Student: Our target is ClpS, the bacterial ATP-dependent Clp protease adapter protein, and the binder is a nanobody of 125 residues. Here is the target: MSIKDLTIEKTKTRLKEPKKYKVVMYNDDFTPMDFVVYILVNIFRKKHDDATNIMMKVHKEGSAVVGTYSYDIAVTKVEKANFLAKEEGFPFKIKVQEA
And here is the starting nanobody: QVQLQESGGGLVQAGGSLRLSCAASGRTLSKYTMGWFRQAPGKEREFVAAISRKGILTKYVDSVKGRFTISRDNSKNTVYLEMNSLKPEDTAVYYCGAANSGDFSRNNPEKYVYWGQGTQVTVSS

This is the structural model for those sequences.
């Protein structure tokens, strides 16, 4: 690998726009609705009314987009949400997807 | 096996406050939904409050909302019920219970698998 090739790769990386990623929450029959709202407000910083609307959409439609974030932010928020769900014993599902 | 022991009950005048404790031994409480129930003479045991495994969720019977607060300290293996603005209608034996279920909507005492012996709360007018 030449010095020129390394420079080109660094330049390409600097010129790339950050990709955005969706966070998608999925319905299940056992996770309490209050827990879903708690996650949306406290981890995803939703206003309570917006959190309630997203929660109802998840319930009615099977899933909903929570928000769009950079990869690192999306993964961090999803990992924290899944960790809290495991600690509470809920089968809560939330995942990162390409936007 | 989980062994539960309530304490902090007693006689208090209307408008007063009490704090109940429920200490556990044998196993940690951290994997149990915890609840408080009460039973007045001649009545069935009724739901008062519940708290999820990590304390993120709490639930109360309507008659105690705004007056009672359930909390837990898993490091001390203890659950609490802070009772304020007490009324004569709150007079009962108070029991703490532990449930394996993560279903937090359940006010049903049949889902609780371990119970304490109870502590008497008497509220005089």
């Amino acid at each position: 690998m030449s010095i020129k090739d390394l420079t080109i790769e660094k330049t390409k990386t600097r010129l790339k726009e950050p990709k955005k990623y969706k966070v998608v929450m999925y319905n299940d029959d056992f996770t309490p609705m209050d827990f879903v709202v708690y996650i949306l407000v406290n981890i995803f910083r939703k206003k309570h009314d917006d959190a309630t609307n997203i929660m109802m959409k998840v319930h009615k439609e099977g899933s909903a987009v929570v928000g769009t974030y950079s990869y690192d932010i999306a993964v961090t928020k999803v990992e924290k949400a899944n960790f809290l769900a495991k600690e509470e014993g809920f089968p809560f599902k939330i995942k990162v997807q390409e936007a | 096996q989980v062994q539960l022991q309530e304490s902090g009950g007693g006689l208090v005048q209307a408008g007063g406050s009490l704090r109940l404790s429920c200490a556990a031994s044998g196993r940690t409480l951290s994997k149990y939904t915890m609840g408080w129930f009460r039973q007045a003479p001649g009545k069935e045991r009724e739901f008062v409050a519940a708290i999820s495994r990590k304390g993120i969720l709490t639930k109360y019977v309507d008659s105690v909302k705004g007056r009672f607060t359930i909390s837990r300290d898993n490091s001390k293996n203890t659950v609490y019920l802070e009772m304020n603005s007490l009324k004569p209608e709150d007079t009962a034996v108070y029991y703490c219970g532990a449930a394996n279920s993560g279903d937090f909507s359940r006010n049903n005492p049949e889902k609780y698998v371990y119970w304490g012996q109870g502590t008497q709360v008497t509220v005089s007018s």
Where on the target does it sit?

Tutor: On a patch built from helix residues Asp34, Phe35, Tyr38, Leu84, Lys86, Glu87 and Glu88, and loop residues Phe30, Pro32, Gly89, Phe90 and Pro91. So it is greasy and aromatic on one side, acidic on the other. Residues are numbered straight along each chain, not by an antibody scheme. The structures and the binding effects are all computed, not measured; they are plausible, but they remain predictions.

Student: Which binder residues make the contact at the start?

Tutor: Mostly the second binding loop, CDR2. Ser52 hydrogen-bonds to the target's Glu88. Arg53, Lys54 and Ile56 each bond to Glu88 through their backbones, and their side chains rest against it. Lys54 also lies along Glu87 and forms a salt bridge with it, Ile56 reaches Phe35 and Tyr38, and Leu57 nestles among Pro32, Asp34, Phe35 and Phe90. CDR3 adds only glancing touches.

Student: The first variant combines Leu57Ile in CDR2 with Gly102Pro and Phe104His in CDR3. Does the set leave binding intact?

Tutor: Yes, predicted binding is about the same, so the starting design remains the best so far. Ile57 keeps Asp34 and Phe35 but loses Pro32 and Phe90. Pro102 now rests on Gly89 and Phe90, where Gly102 only grazed Phe90. His104 trades a faint touch on Pro32 for one on Phe30. Perhaps the gains and losses offset each other.

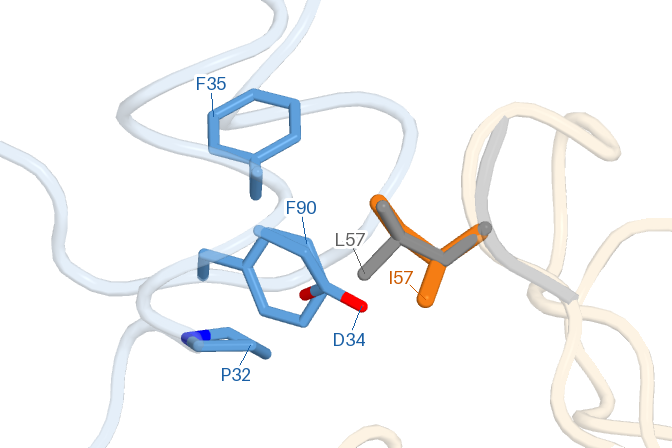
Close-up of Leu57Ile, with the old side chain in gray, the new one in orange and the target's Pro32, Asp34, Phe35 and Phe90 in blue. In every panel, a dashed line is a polar contact in that particular model; only those that persist from model to model count as bonds in the text.

Student: Back to the starting design, with one mutation: Lys54Ile. Does it confer improved recognition of the target?

Tutor: Yes, recognition is predicted to improve by a large margin, and this becomes the best design so far. Lys54 had the salt bridge with Glu87. Ile54 gives that up, yet still lies against Glu87 and Glu88 and keeps its backbone bond to Glu88. The contact list alone would not foretell such a gain. One inference is that a lysine pays a price for shedding water at an interface, and a greasy isoleucine does not.

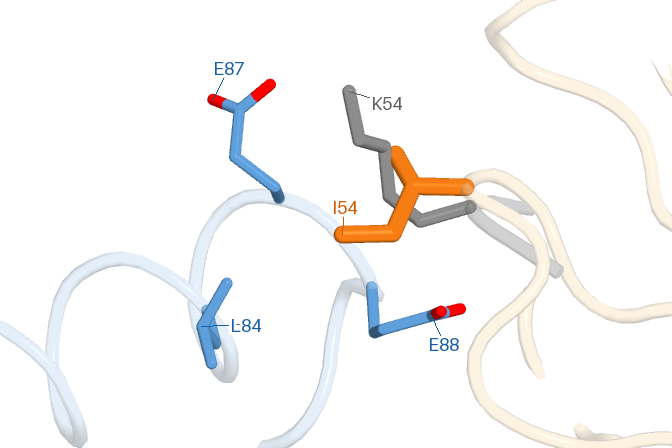
Close-up of Lys54Ile beside the target's Leu84, Glu87 and Glu88.

Student: Keeping Ile54, the next variant adds three CDR3 mutations: Ser101Pro, Gly102Leu and Asn108Gly. What consequence do they have for binding?

Tutor: Binding is predicted to become stronger, and all three are carried forward. Leu102 now covers the target's Phe30 and Pro91, where glycine had no side chain to offer. Pro101 brushes Glu88, Gly89 and Phe90, while residue 108 has no lasting contact before or after. Elsewhere, Arg53's side chain gains a hydrogen bond to the backbone of Glu87, and Phe104 settles on Pro32. The added greasy contact at 102 probably helps, but the three mutations were never separated.

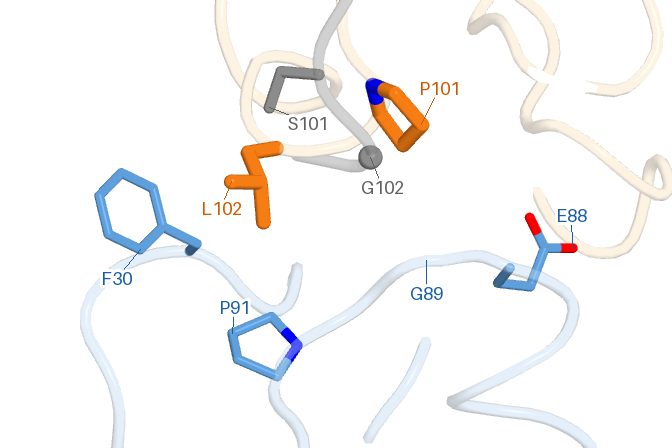
Close-up of Gly102Leu and Ser101Pro, the old binder laid onto the new pose, with the target's Phe30, Glu88, Gly89 and Pro91.

Student: On that design, characterise the effect of Arg53Glu, Gly55Ser and Leu102Tyr together.

Tutor: Unfavourable: predicted binding suffers badly, and the best design so far stands. Arg53 was bonded to Glu87 and Glu88 and lay against Glu88, Gly55 just touched Glu88, and Leu102 covered Phe30 and Pro91. The model finds no placement of the variant it can trust, so the new contacts are unknown. A negative Glu53 facing two target glutamates would be expected to repel them, though the blame can't be pinned on one mutation.

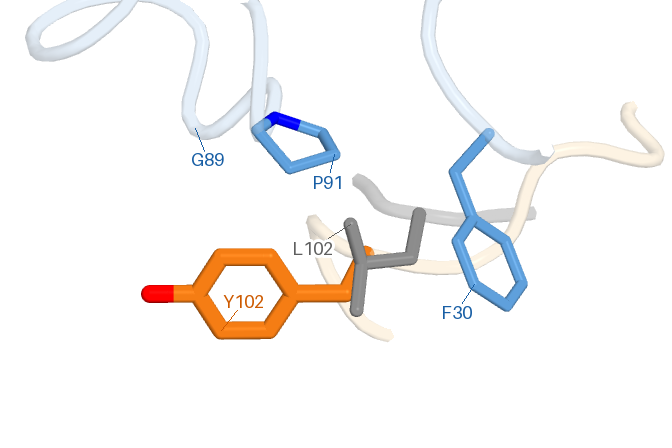
Close-up of Leu102Tyr, the variant laid onto the earlier design's pose, with the target's Phe30, Gly89 and Pro91.

Student: True or false: Asn100Thr, in CDR3, strengthens binding to the target.

Tutor: False; binding is predicted to get weaker, and Asn100 stays. Neither Asn100 nor Thr100 holds any lasting contact with the target, so the contacts don't explain the result.

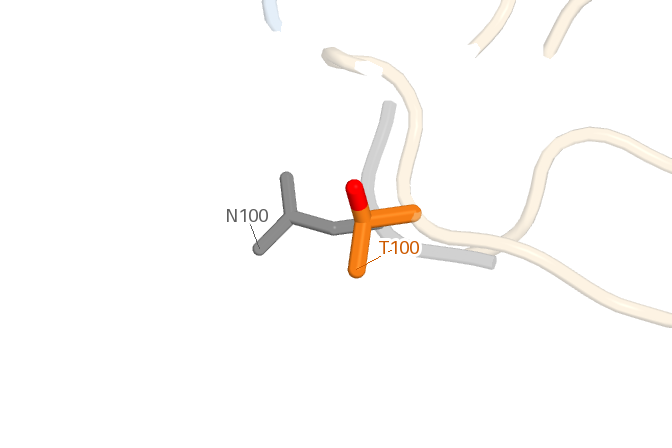
Close-up of Asn100Thr, with no target residue close enough to be drawn.

Student: Now Leu102Trp alone. Does it leave binding intact?

Tutor: No, it is predicted to impair binding, so Leu102 is kept. Trp102 still covers the target's Phe30 but loses Pro91, while the binder's Phe104 shifts onto Phe90. Tryptophan is much bulkier than leucine, and may simply be too large to settle well here.

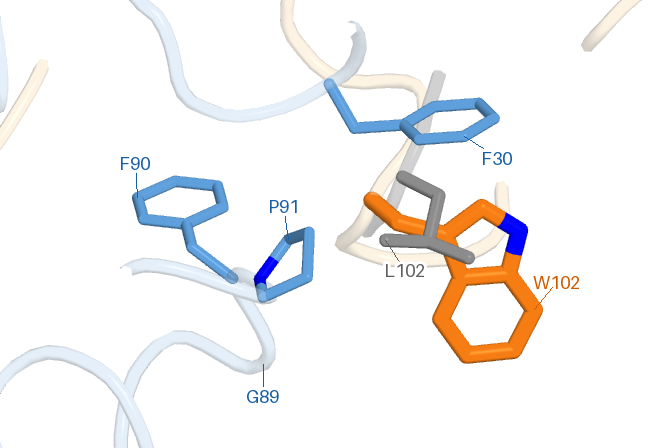
Close-up of Leu102Trp beside the target's Phe30, Gly89, Phe90 and Pro91.

Student: Next, Arg53Leu, Ile56Thr and Leu102Glu in one variant. Do they confer improved recognition?

Tutor: No, recognition is predicted to worsen greatly, and the best design so far is unchanged. Arg53 had its bonds to Glu87 and Glu88. Ile56 lay among Phe35, Tyr38, Leu84 and Glu88, with a backbone bond to Glu88, and Leu102 covered Phe30 and Pro91. Again no reliable pose emerges. The set removes a positive charge near acidic residues and puts polar or charged groups where greasy ones sat, which plausibly hurts, but the shares can't be divided.

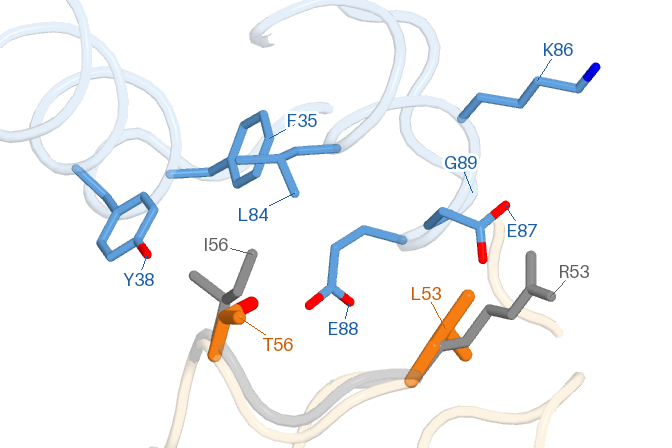
Close-up of Ile56Thr and Arg53Leu, the variant laid onto the earlier design's pose, with the target's Phe35, Tyr38, Leu84, Lys86, Glu87, Glu88 and Gly89.

Student: What consequence do Ile54Asn, Gly55Asn and Leu102Lys have for binding?

Tutor: Binding is predicted to become far weaker, so none is kept. Asn54's side chain gains a hydrogen bond to the backbone of Glu87 and its backbone bond to Glu88 survives, but Ile54's cover over both glutamates is gone. Asn55 only skims Glu88, as Gly55 did. Lys102 keeps Phe30 and loses Pro91. Phe104 and Arg106 pick up Phe90 and Phe30, while Ile56 loses its backbone bond to Glu88. Swapping greasy side chains for polar ones probably costs more than the new bond returns, though the three are not separated.

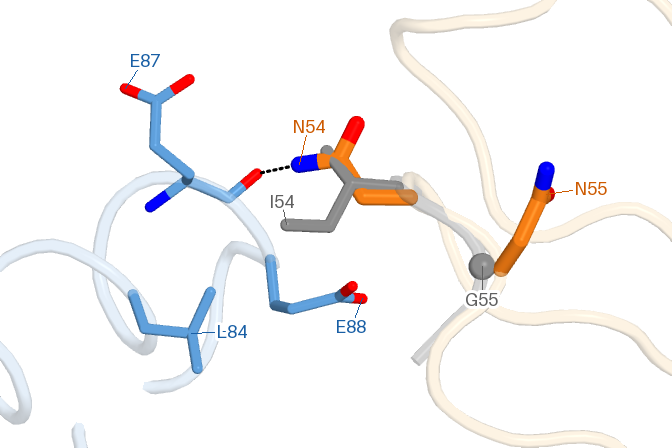
Close-up of Ile54Asn and Gly55Asn beside the target's Leu84, Glu87 and Glu88.

Student: A gentler set, then: Ile54Leu, Gly55Met and Leu57Ile. What is the effect?

Tutor: Unfavourable: binding is predicted to suffer, and the best design so far holds its place. Yet Leu54 and Ile57 keep every contact of the residues they replace, and Met55 merely grazes Glu88, as glycine did. The one listed loss is Ile56's backbone bond to Glu88. That may contribute, but the contacts don't show which mutation is responsible.

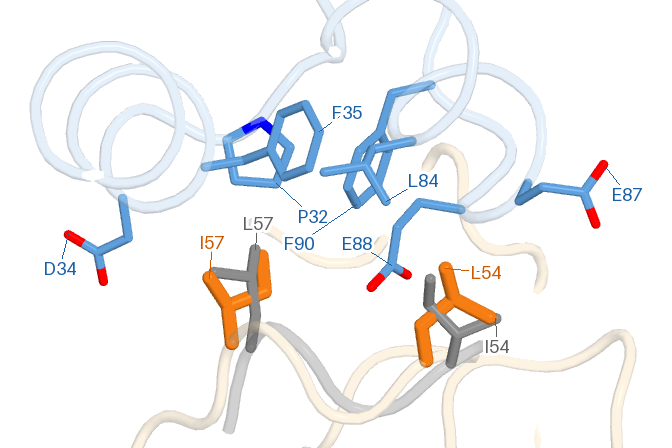
Close-up of Leu57Ile and Ile54Leu beside the target's Pro32, Asp34, Phe35, Leu84, Glu87, Glu88 and Phe90.

Student: True or false: Gly55Ser, Leu57Ile and Leu102Phe together strengthen binding.

Tutor: False; binding is predicted to get much weaker, and the set is dropped. Ser55 touches Glu88 as lightly as Gly55 did, and Ile57 keeps all of Leu57's neighbours. Phe102 holds Phe30 but lets go of Pro91. That small change hardly accounts for so large a drop, so the cause stays open.

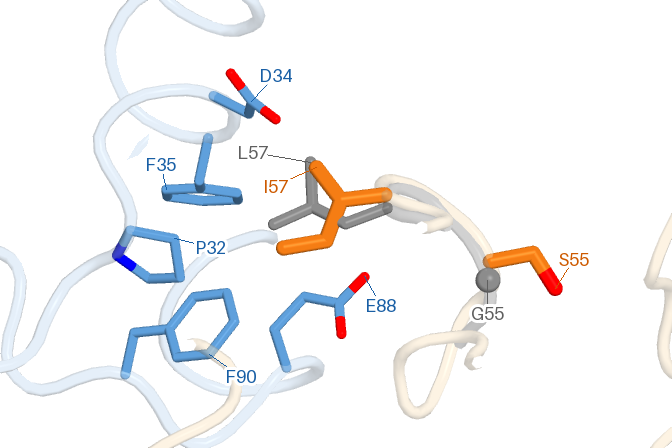
Close-up of Leu57Ile and Gly55Ser beside the target's Pro32, Asp34, Phe35, Glu88 and Phe90.

Student: Now two mutations in CDR1, Thr33Val and Met34Ile, with Phe104Trp in CDR3. Do they leave binding intact?

Tutor: Yes, and they are predicted to improve it, so all three join the best design so far. Residues 33 and 34 have no lasting contact with the target before or after. Trp104 stays on Pro32, as Phe104 did, and adds a hydrogen bond to Asp34. Tryptophan's side chain can form such a bond and phenylalanine's cannot, which likely helps, though the CDR1 changes may also matter. In this design Leu102 rests on Phe30 alone.

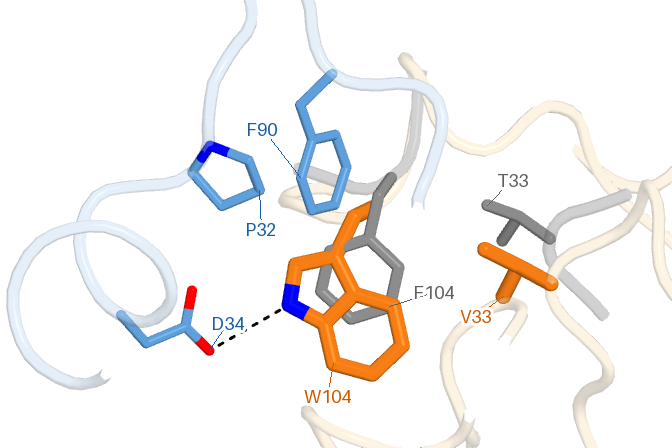
Close-up of Phe104Trp and Thr33Val beside the target's Pro32, Asp34 and Phe90.

Student: On this new design, Leu57Ile is tried by itself. Does it confer improved recognition?

Tutor: No; recognition is predicted to be essentially unaffected, and Leu57 stays. Ile57 touches the same four target residues: Pro32, Asp34, Phe35 and Phe90. The two side chains are equally greasy and of equal size, so near-equivalence is reasonable.

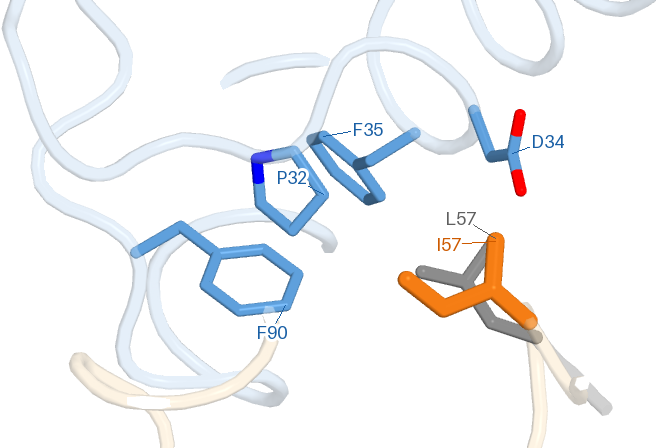
Close-up of Leu57Ile beside the target's Pro32, Asp34, Phe35 and Phe90.

Student: And Leu57Tyr at the same position? What does that do to binding?

Tutor: Binding is predicted to become far weaker, and Leu57 is retained. The model no longer settles on a dependable pose, so Tyr57's contacts can't be read. As this is a single mutation, the loss belongs to it. Tyrosine is larger and carries a polar hydroxyl, so it probably fits poorly among those four residues.

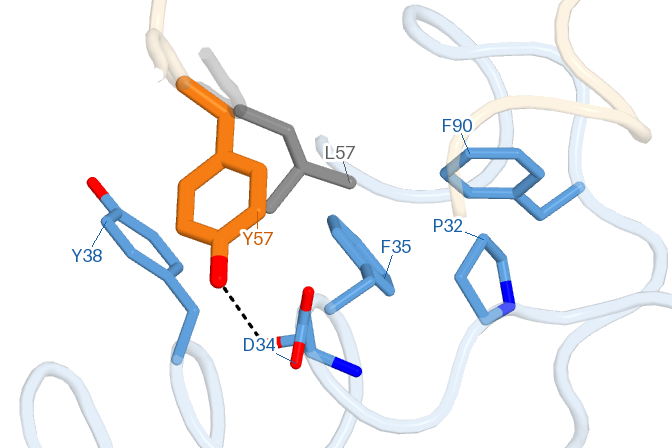
Close-up of Leu57Tyr beside the target's Pro32, Asp34, Phe35, Tyr38 and Phe90.

Student: Characterise the effect of Ile56Lys, Leu57Tyr and Leu102Met together.

Tutor: Unfavourable: predicted binding drops severely, and the best design so far is untouched. Ile56 had been lying against Phe35, Tyr38, Leu84 and Glu88, Leu57 in its usual spot, and Leu102 on Phe30. No trustworthy pose replaces them. Leu57Tyr is enough to expect a large loss, so the variant says little about Lys56 or Met102.

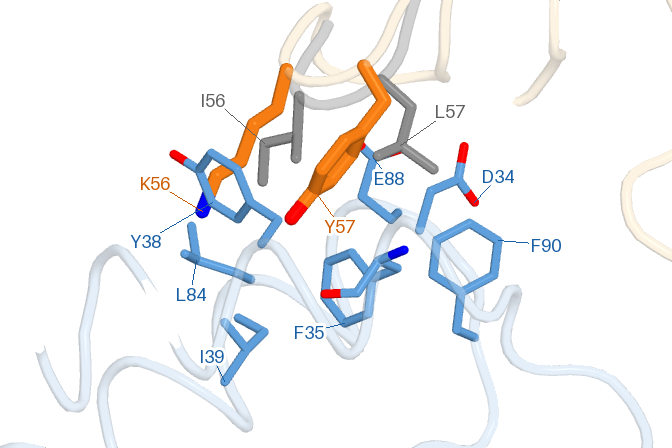
Close-up of Leu57Tyr and Ile56Lys, the variant laid onto the earlier design's pose, with the target's Asp34, Phe35, Tyr38, Ile39, Leu84, Glu88 and Phe90.

Student: True or false: Pro101Phe strengthens binding.

Tutor: False; binding is predicted to get weaker, so Pro101 remains. Proline's light touches on Glu88, Gly89 and Phe90 vanish, and Phe101 finds no lasting contact of its own. Arg53 also loses its side-chain bond to the backbone of Glu87. The bulkier ring may disturb the neighbouring contacts.

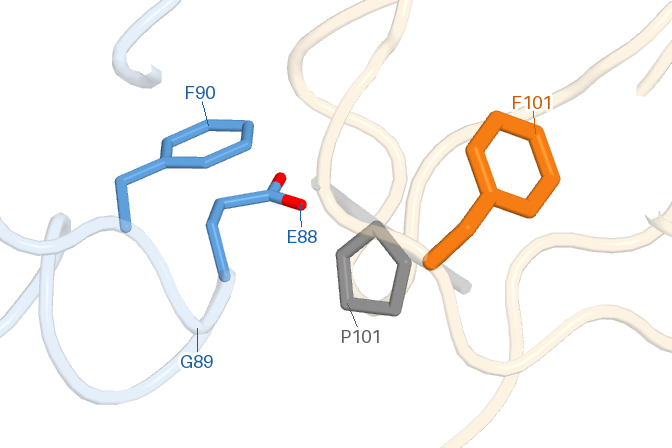
Close-up of Pro101Phe beside the target's Glu88, Gly89 and Phe90.

Student: What about Arg53Lys, Ile54Gly and Leu102Val? Do they leave binding intact?

Tutor: No, they are predicted to impair it greatly, and none is adopted. Lys53 keeps the side-chain bond to Glu87's backbone and the contact with Glu88, but loses its own backbone bond to Glu88. Gly54 keeps its backbone bond and has no side chain to cover the glutamates. Val102 only skims Phe30. Gly55 gains a backbone bond to Glu88, and Leu57 swaps Pro32 for Tyr38. Less greasy surface at 54 and 102 is a likely factor, with the shares unresolved.

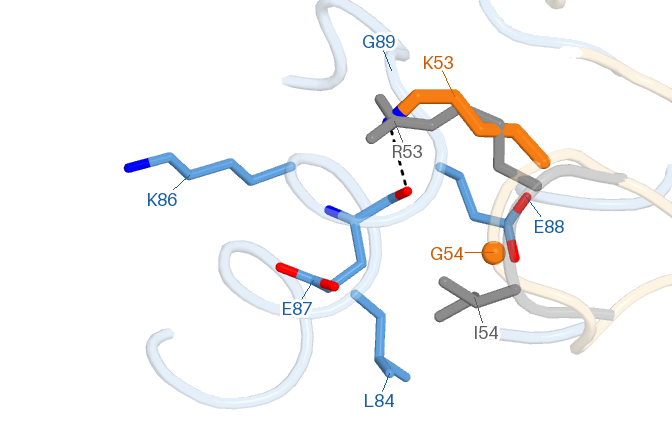
Close-up of Arg53Lys and Ile54Gly beside the target's Leu84, Lys86, Glu87, Glu88 and Gly89.

Student: So which design ends up best?

Tutor: The one that gained Val33, Ile34 and Trp104, on top of Ile54, Pro101, Leu102 and Gly108. It is predicted to bind far better than the starting nanobody, with a confident modelled interface. Its sequence: QVQLQESGGGLVQAGGSLRLSCAASGRTLSKYVIGWFRQAPGKEREFVAAISRIGILTKYVDSVKGRFTISRDNSKNTVYLEMNSLKPEDTAVYYCGAANPLDWSRNGPEKYVYWGQGTQVTVSS

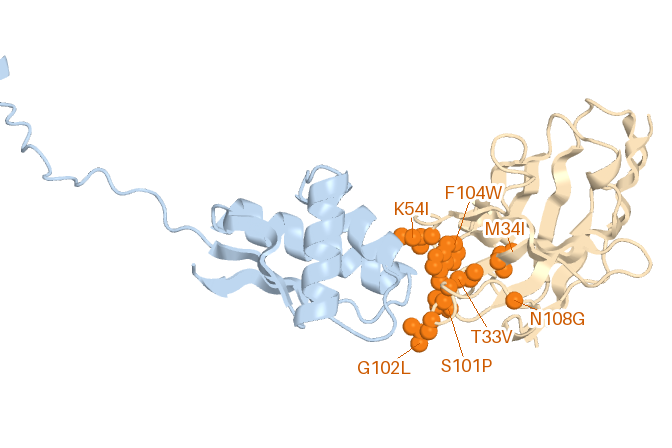
The whole complex, target in pale blue and binder in pale orange, with the side chains that differ from the start as orange spheres.

Student: What, then, does this target want from a binder?

Tutor: The predictions favor a greasy CDR2 edge held by hydrogen bonds. At 54, isoleucine is the clearest gain, tested alone; leucine, asparagine and glycine appear only in losing sets. At 57, leucine or isoleucine serves equally well, and tyrosine is to be avoided. Ile56 fills the space by Phe35, Tyr38 and Leu84; threonine and lysine there were seen only in failing combinations. Ser52 and Arg53 bond to the acidic stretch at Glu87 and Glu88, and every set replacing Arg53 fared far worse, though never in isolation.

In CDR3, a mid-sized greasy leucine at 102 suits Phe30, and tryptophan alone is worse. Trp104 pairs contact on Pro32 with a bond to Asp34, but its benefit is not separated from the CDR1 changes. Keep Pro101 rather than phenylalanine, and Asn100 rather than threonine, even though Asn100 has no contact to explain why. Gly55 is also best left alone, with the caution that its replacements always came in company.